Researcher: A histidine sits among small and hydrophobic side chains on a helix of bacterial 3-dehydroquinate dehydratase, our target, and the starting minibinder lies across it.

The target sequence is MSEPVTDTTTRPRRILVLNGPNLDILGRRDPAQYGTVTLAELEAIVHTEAAVHELEADFRQTNREGELVEWLHEALDDFVAVVINPAAYAHTSIALHDAVEALSVPVVEVHLSNTWKREPFRHVDHVATAATAVIAGAGADGYRLAVAHVASLVADPTD

The binder starts as GNVELEMYRAGDKYAVRIERDGKIYIFAYDKKTRKLYRIKDPEIKRKLEEAVEVAEKDPEKSKKILNEIVDIILEKR

In silico complex, binder last:
């Protein structure tokens, strides 16, 4: 049940959107795998889809595994859901697995490419085993789909 | 003063975030369908459409219009 049109003064619930290594150089990588999308374009997709669902997105990128862990810890208290593209760390990081497993909020993992069609070392995904859902191979639209999905998981049925 | 304005565009969809005096106002608008999500006030819709239309050519005018939307919200409380 929405408020009248003039009642937009409460702070929207927040989702955390995390991006792992090398995603800061999208647009300069192999377009057969990643297309020509840039991180700035992914950010715009995330903010527009989040706004459709009255969510505020906090969009971050790092090349450092430890920083991703610390950012996931912020979702213990400060966010209603997480969307994460762990990039390469999906395939190597028990630390990210354990951080995701510790969360009580939904976590949707996203990959631009379908990692199971790529090198064998990408076929093991330690984040996926703790995540709520995985969206892979949908390109930039995968981020929109991931935000829409977490929005549906956290929707208040009476609000 | 203490006003922060952000606008994001993905295709035909726009997200507008206005932070003013510690309060946050968020709007989503689809330019192709002319749909303002969640908000049904026709004056706010018209103002938001105007802000979107001028955003690239006259960003300062767009920002002024976005501030007027907050004024309308506060005036109607």
């Amino acid at each position: 049940m929405s408020e009248p049109v003039t009642d937009t003064t409460t702070r929207p619930r927040r989702i955390l959107v995390l991006n792992g290594p090398n995603l800061d150089i999208l647009g300069r990588r192999d377009p057969a795998q990643y297309g020509t999308v840039t991180l700035a374009e992914l950010e715009a997709i995330v903010h527009t889809e989040a706004a459709v669902h009255e969510l505020e997105a906090d969009f971050r990128q790092t090349n450092r595994e430890g920083e991703l862990v610390e950012w996931l810890h912020e979702a213990l208290d400060d966010f209603v859901a997480v969307v994460i593209n762990p990039a390469a760390y999906a395939h190597t990081s028990i630390a990210l697995h354990d951080a995701v497993e510790a969360l009580s909020v939904p976590v949707v993992e996203v990959h631009l490419s379908n990692t199971w069609k790529r090198e064998p070392f990408r076929h093991v995904d330690h984040v996926a085993t703790a995540a709520t859902a995985v969206i892979a191979g949908a390109g930039a639209d995968g981020y929109r789909l991931a935000v829409a999905h977490v929005a549906s998981l956290v929707a208040d049925p009476t609000d | 003063g203490n006003v922060e304005l952000e606008m994001y565009r993905a295709g035909d969809k726009y997200a507008v975030r206005i932070e003013r005096d510690g309060k946050i106002y968020i709007f989503a608008y689809d330019k192709k369908t002319r749909k303002l999500y969640r908000i049904k006030d026709p004056e706010i819709k018209r103002k938001l459409e105007e802000a979107v239309e001028v955003a690239e050519k006259d960003p300062e005018k767009s920002k002024k219009i976005l501030n007027e939307i907050v004024d309308i919200i506060l005036e109607k409380r």

How do they fit together?

Modeller: The structures and every shift in binding are computed, with none of it measured. The binder lays its strands against the target helix around that histidine, H47. Binder Y8, A10, A15, I26 and A28 cover the stretch from target A44 to V52. Beyond it, binder R17 and R38 form salt bridges with target E56 and E54, while I24 and Y25 meet the target's N-terminal loop. Each variant is compared with the best design so far, the reference.

Researcher: Binder Y37, in a loop, rests against target V52. What does Y37M do?

Modeller: The modelled interaction gets weaker. Methionine only grazes V52, although binder K23 picks up a contact with target T10. A broad ring probably covers the valine better than a thin, flexible chain does. Y37 stays.

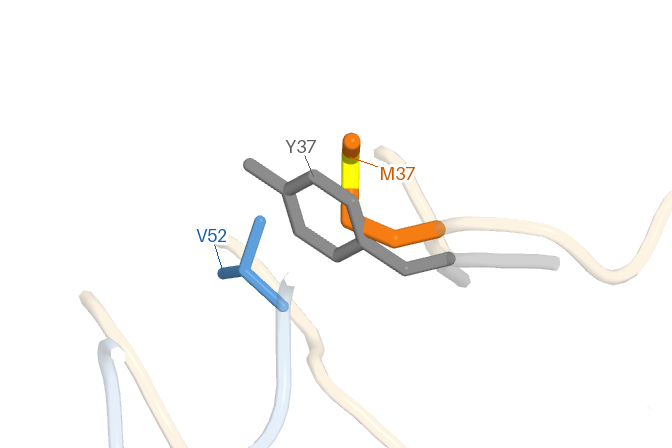
Y37M beside target V52, with the old side chain in gray, the new one in orange and target residues in blue. Dashes in these pictures mark polar contacts in a single prediction; the text goes by what most predictions agree on, which may be fewer bonds.

Researcher: Y25, on the binder's third strand, lies against T8 and T9 of the target loop. What about Y25S?

Modeller: That is a large predicted loss, and the model cannot place the binder reliably. Serine keeps a hydroxyl but gives up the ring, which may support the binder's own fold as well as touch the loop. The tyrosine is kept.

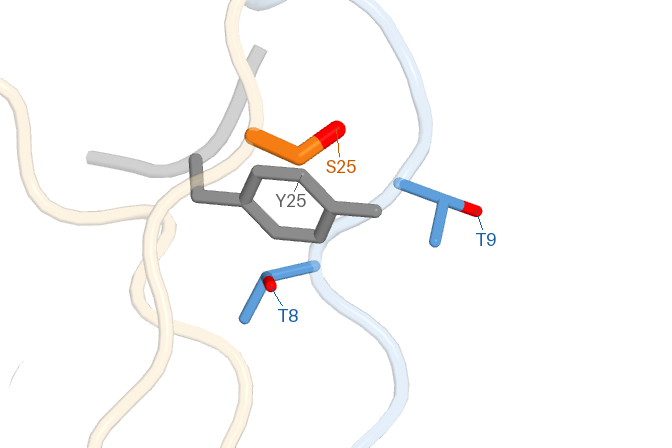
Y25S near target T8 and T9, with the variant overlaid on the earlier pose.

Researcher: Binder Y8, on the first strand, contacts target A44 and H47. How does Y8M fare?

Modeller: Computed binding goes down sharply, so the reference stands. No dependable pose emerges, which leaves the new contacts unknown. My inference is that a flat aromatic side chain fits beside the histidine and over the small alanine in a way that methionine cannot copy.

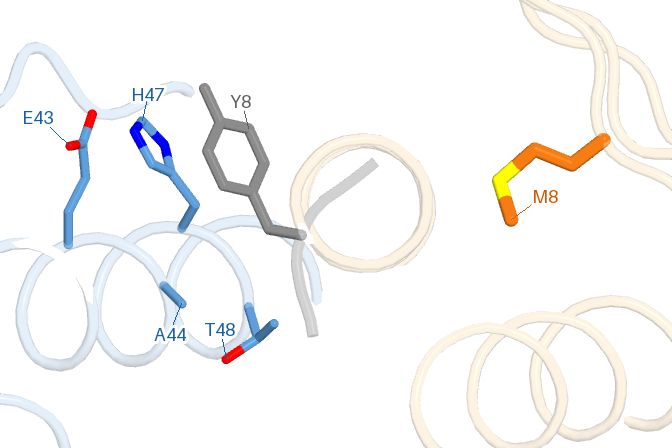
Y8M, overlaid on the earlier pose, with target E43, A44, H47 and T48.

Researcher: K13, on the binder's second strand, just brushes target T48 and E49. What happens with K13R?

Modeller: The binder is more likely to bind, by the model, and this variant becomes the reference. Arginine lies against T48 and forms a salt bridge with E49. Its longer reach and broad charged tip probably let it do both, which seems to outweigh coming near the positive charge of target R144.

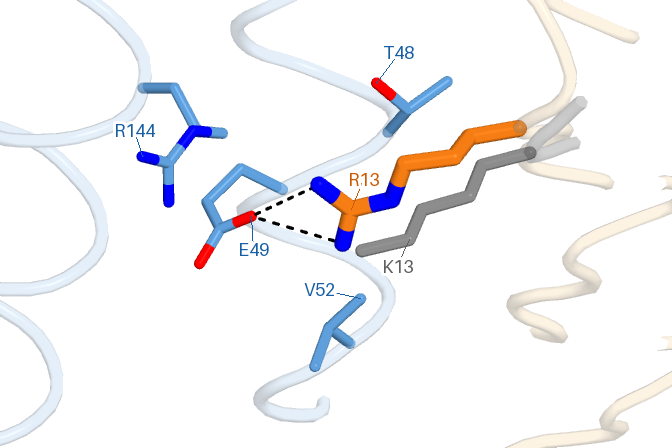
K13R with target T48, E49, V52 and R144.

Researcher: In this reference, binder loop residue R38 hydrogen-bonds to the backbone of target A51 and V52. It also lies along E54 and pairs with its charge. And R38Q?

Modeller: Computed binding goes down, and R38 stays. Glutamine still touches E54 and bonds to A51, but the salt bridge and the bond to V52 disappear. Elsewhere, binder A10 loses touch with target A44, and R13 is no longer near R144. Backbone carbonyls at the end of a helix welcome a positive hydrogen-bond donor, and a neutral amide likely does only part of that job.

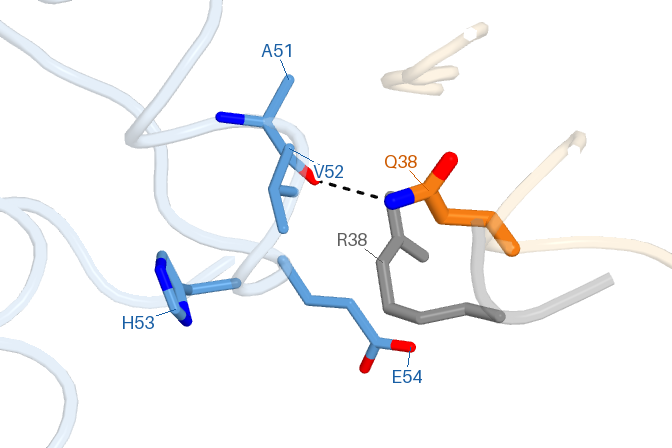
R38Q with target A51, V52, H53 and E54.

Researcher: Binder I26, on the third strand, touches target P12, A51 and E56. What does I26V give?

Modeller: It gives a large predicted loss and is dropped. Valine holds on to A51 alone, and binder R38 also loses its bond to the V52 backbone. Valine is just one carbon smaller, but that carbon apparently lets isoleucine span the space between the target's loop, helix and strand.

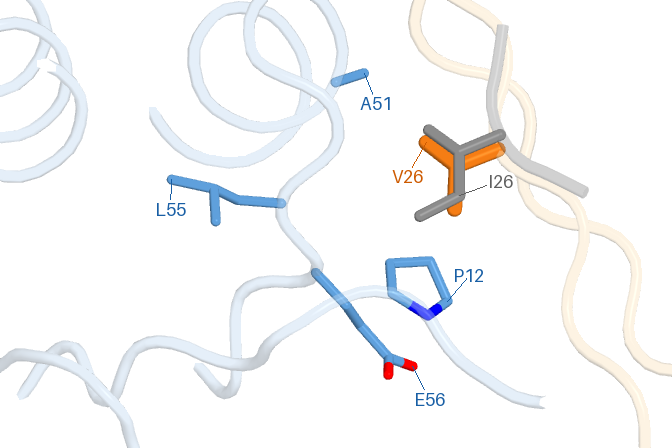
I26V with target P12, A51, L55 and E56.

Researcher: Binder R13 sits against target T48 and pairs with E49, close to R144. What about R13Y?

Modeller: The modelled interaction gets much weaker, with no trustworthy placement of the binder. Tyrosine would remove the repulsion from R144, but it cannot form a salt bridge with E49. Taken with the lysine result, this suggests the position needs both positive charge and the right reach. Arginine remains.

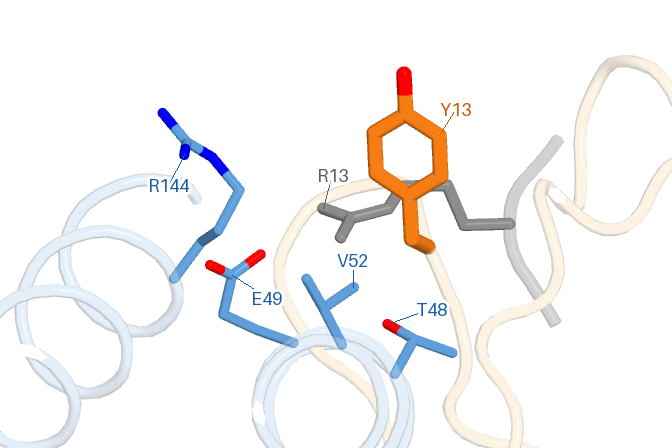
R13Y, overlaid on the earlier pose, with target T48, E49, V52 and R144.

Researcher: Back at binder R38, with its bonds to the target backbone and its salt bridge to E54, how does R38A do?

Modeller: Computed binding falls steeply, so the edit is left behind. Alanine still touches E54 but offers no side-chain hydrogen bond or charge, and binder R13 again ends up away from R144. Glutamine kept some backbone bonding and cost less, which suggests those bonds matter in their own right.

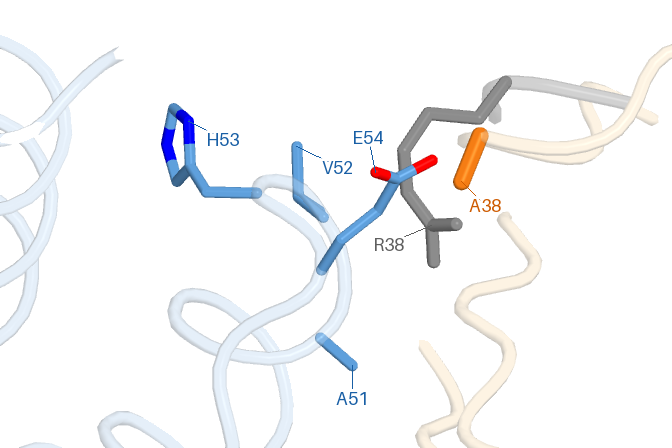
R38A with target A51, V52, H53 and E54.

Researcher: Binder A28, on the third strand, sits against target A51 and V52. What is the result of A28L?

Modeller: The binder is far less likely to bind, by the model, and no convincing pose is found. Leucine suits the hydrophobic surroundings chemically, but there is probably no room for it. Alanine, which stays, lets the strand lie close to the helix.

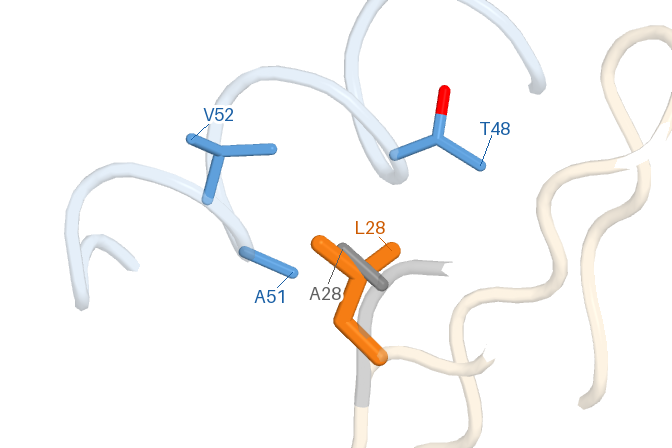
A28L with target T48, A51 and V52.

Researcher: L48, in the binder's first helix, makes no lasting contact with the target. What does L48M do?

Modeller: It brings a predicted gain and is carried into the reference. Methionine has no lasting contact either, so the contacts do not explain this. A change in the binder's internal packing is one possibility.

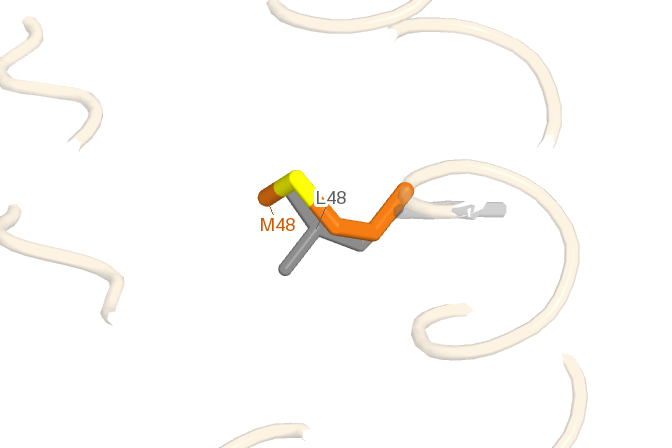
L48M, with no target residue near enough to draw.

Researcher: K76, in the binder's second helix, also sits clear of the target. And K76R?

Modeller: Computed binding is essentially unchanged, so the lysine stays. Arginine keeps the same charge and, unlike at position 13, finds no regular partner on the target.

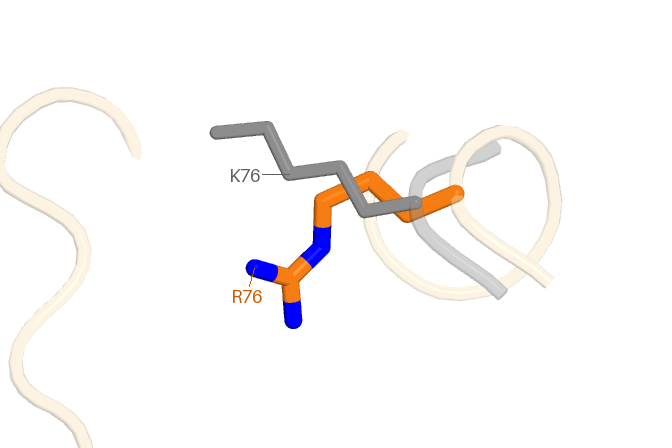
K76R, with no target residue within drawing range.

Researcher: Binder I73 is in that same helix, with no consistent target contact. How does I73V come out?

Modeller: The modelled interaction weakens greatly, and the edit is not kept. Valine stays off the target too, but binder R38 loses its hydrogen bond to the backbone of target A51. The effect could be indirect, though the contacts do not show how it would travel.

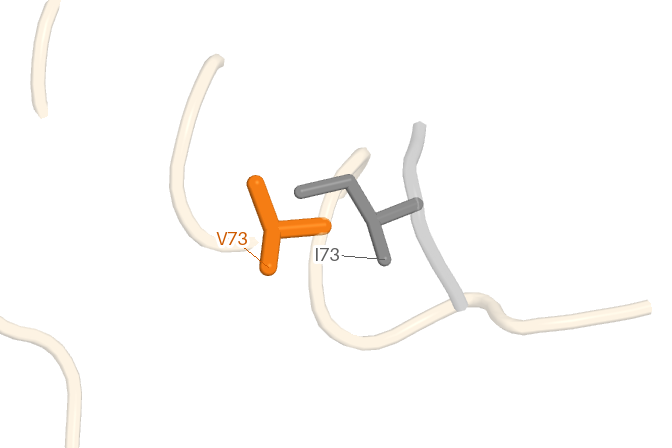
I73V, with the old binder overlaid on the new pose and no target residue near enough to draw.

Researcher: V3M+T33E+L74E alters two binder loop positions and one in the second helix, none in regular contact with the target. What happens?

Modeller: Computed binding goes up, and all three edits enter the reference. The new residues still make no regular contact, but binder R13 now packs against target E49 as well as pairing with its charge. That closer fit may contribute, though no single edit can be credited.

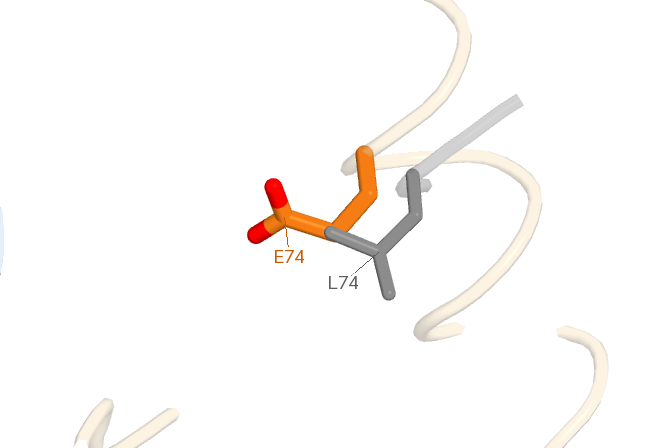
L74E, with no target residue close enough to show.

Researcher: I18V+K64E+I73V changes the binder's second strand and second helix, again at positions off the interface. What does the model say?

Modeller: There is no real predicted change, and the reference holds. The new side chains stay off the target, and binder R13 loses its packing against E49. I73V was costly alone in the earlier reference, so its effect seems to depend on the surrounding sequence. These results do not show that position 73 requires isoleucine.

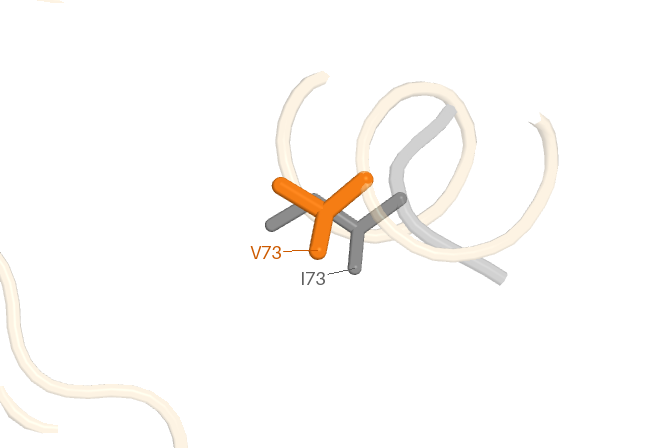
I73V, with no target residue near enough to appear.

Researcher: Binder F27 grazes target A51, Y37 covers V52, and R38 bonds to the helix end and pairs with E54. What about F27D+Y37Q+R38F?

Modeller: That variant is a large predicted loss, has no reliable pose and is set aside. Phenylalanine cannot supply arginine's polar bonds, glutamine takes the ring off V52, and aspartate puts a charge at a hydrophobic strand position. Any of these could hurt, and their shares cannot be separated.

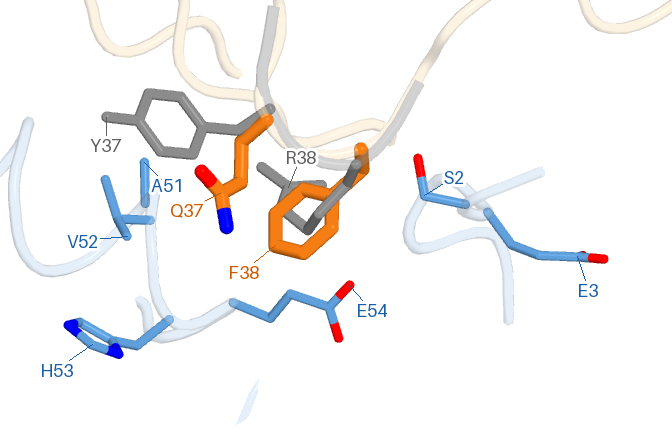
R38F and Y37Q with target S2, E3, A51, V52, H53 and E54.

Researcher: I18V+P42E+K76R edits the binder's second strand and both helices, where the old residues have no lasting target contact. How does it compare?

Modeller: The modelled interaction stays about level, so none of these is adopted. Binder R76 brushes target M1, I26 loses contact with target E56, and V18 and E42 remain off the interface. A glancing touch on a chain end would be expected to add little.

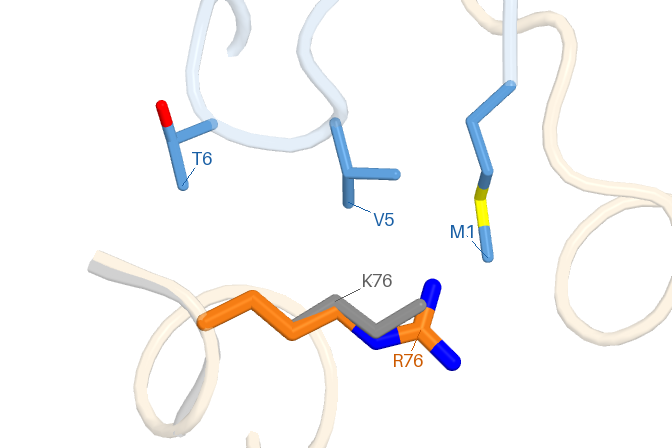
K76R near target M1, V5 and T6, with the old binder overlaid on the new pose.

Researcher: Binder Y8 now lies against target E43, A44 and H47, F27 skims A51, and R38 has its backbone bonds and salt bridge. What does Y8Q+F27H+R38N do?

Modeller: Computed binding drops a long way, and the reference is retained. Q8 keeps only H47, and H27 still just skims A51. N38 touches E54 without the backbone bonds or salt bridge, and binder R13 loses its packing on E49. The result fits the earlier losses at positions 8 and 38, but cannot be pinned on one edit.

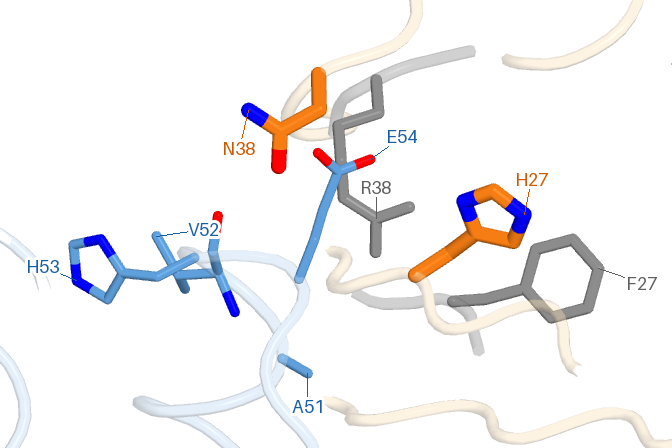
R38N and F27H with target A51, V52, H53 and E54.

Researcher: Which design is best overall?

Modeller: The one carrying V3M+K13R+T33E+L48M+L74E. It shows a large predicted gain over the start, and the model is confident about its interface.

Its sequence is GNMELEMYRAGDRYAVRIERDGKIYIFAYDKKERKLYRIKDPEIKRKMEEAVEVAEKDPEKSKKILNEIVDIIEEKR

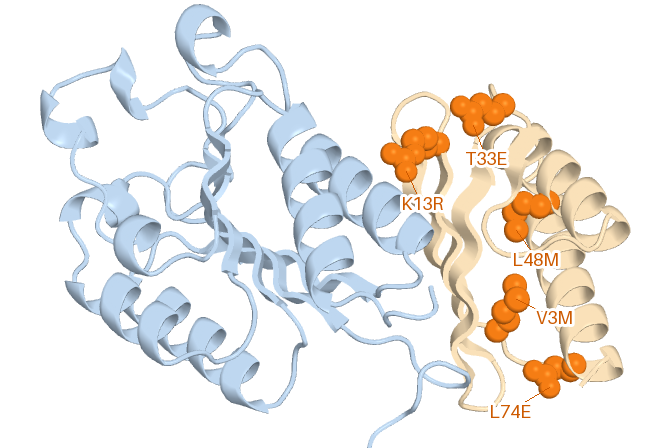
The whole final complex, with the target in pale blue, the binder in pale orange and side chains that differ from the start as orange spheres.

Researcher: What does this target want from a binder?

Modeller: The predictions favor a close fit along the helix, with small residues in the middle and larger ones around them. Binder A10, A15 and A28 lie against the helix face, although only A28 is tested by an edit. Aromatic rings are preferred at binder position 8, over target E43, A44 and H47, and at 37, over V52. Position 26 suits isoleucine, long enough to reach P12, A51 and E56. Tyrosine is also favored over serine at 25, though it is not among the final design's steady contacts.

For the target's acidic residues, the predictions favor arginine. Binder R13 pairs with E49, and R38 pairs with E54 while bonding to the backbone of A51 and V52. R17 pairs with E56, but no variant probes it. Edits away from the interface can shift computed binding either way, for reasons the contacts leave unclear. The things to avoid, by the model, are bulk at 28, a shorter side chain at 26, losing the rings at 8, 25 or 37, and neutral replacements for the arginines at 13 and 38.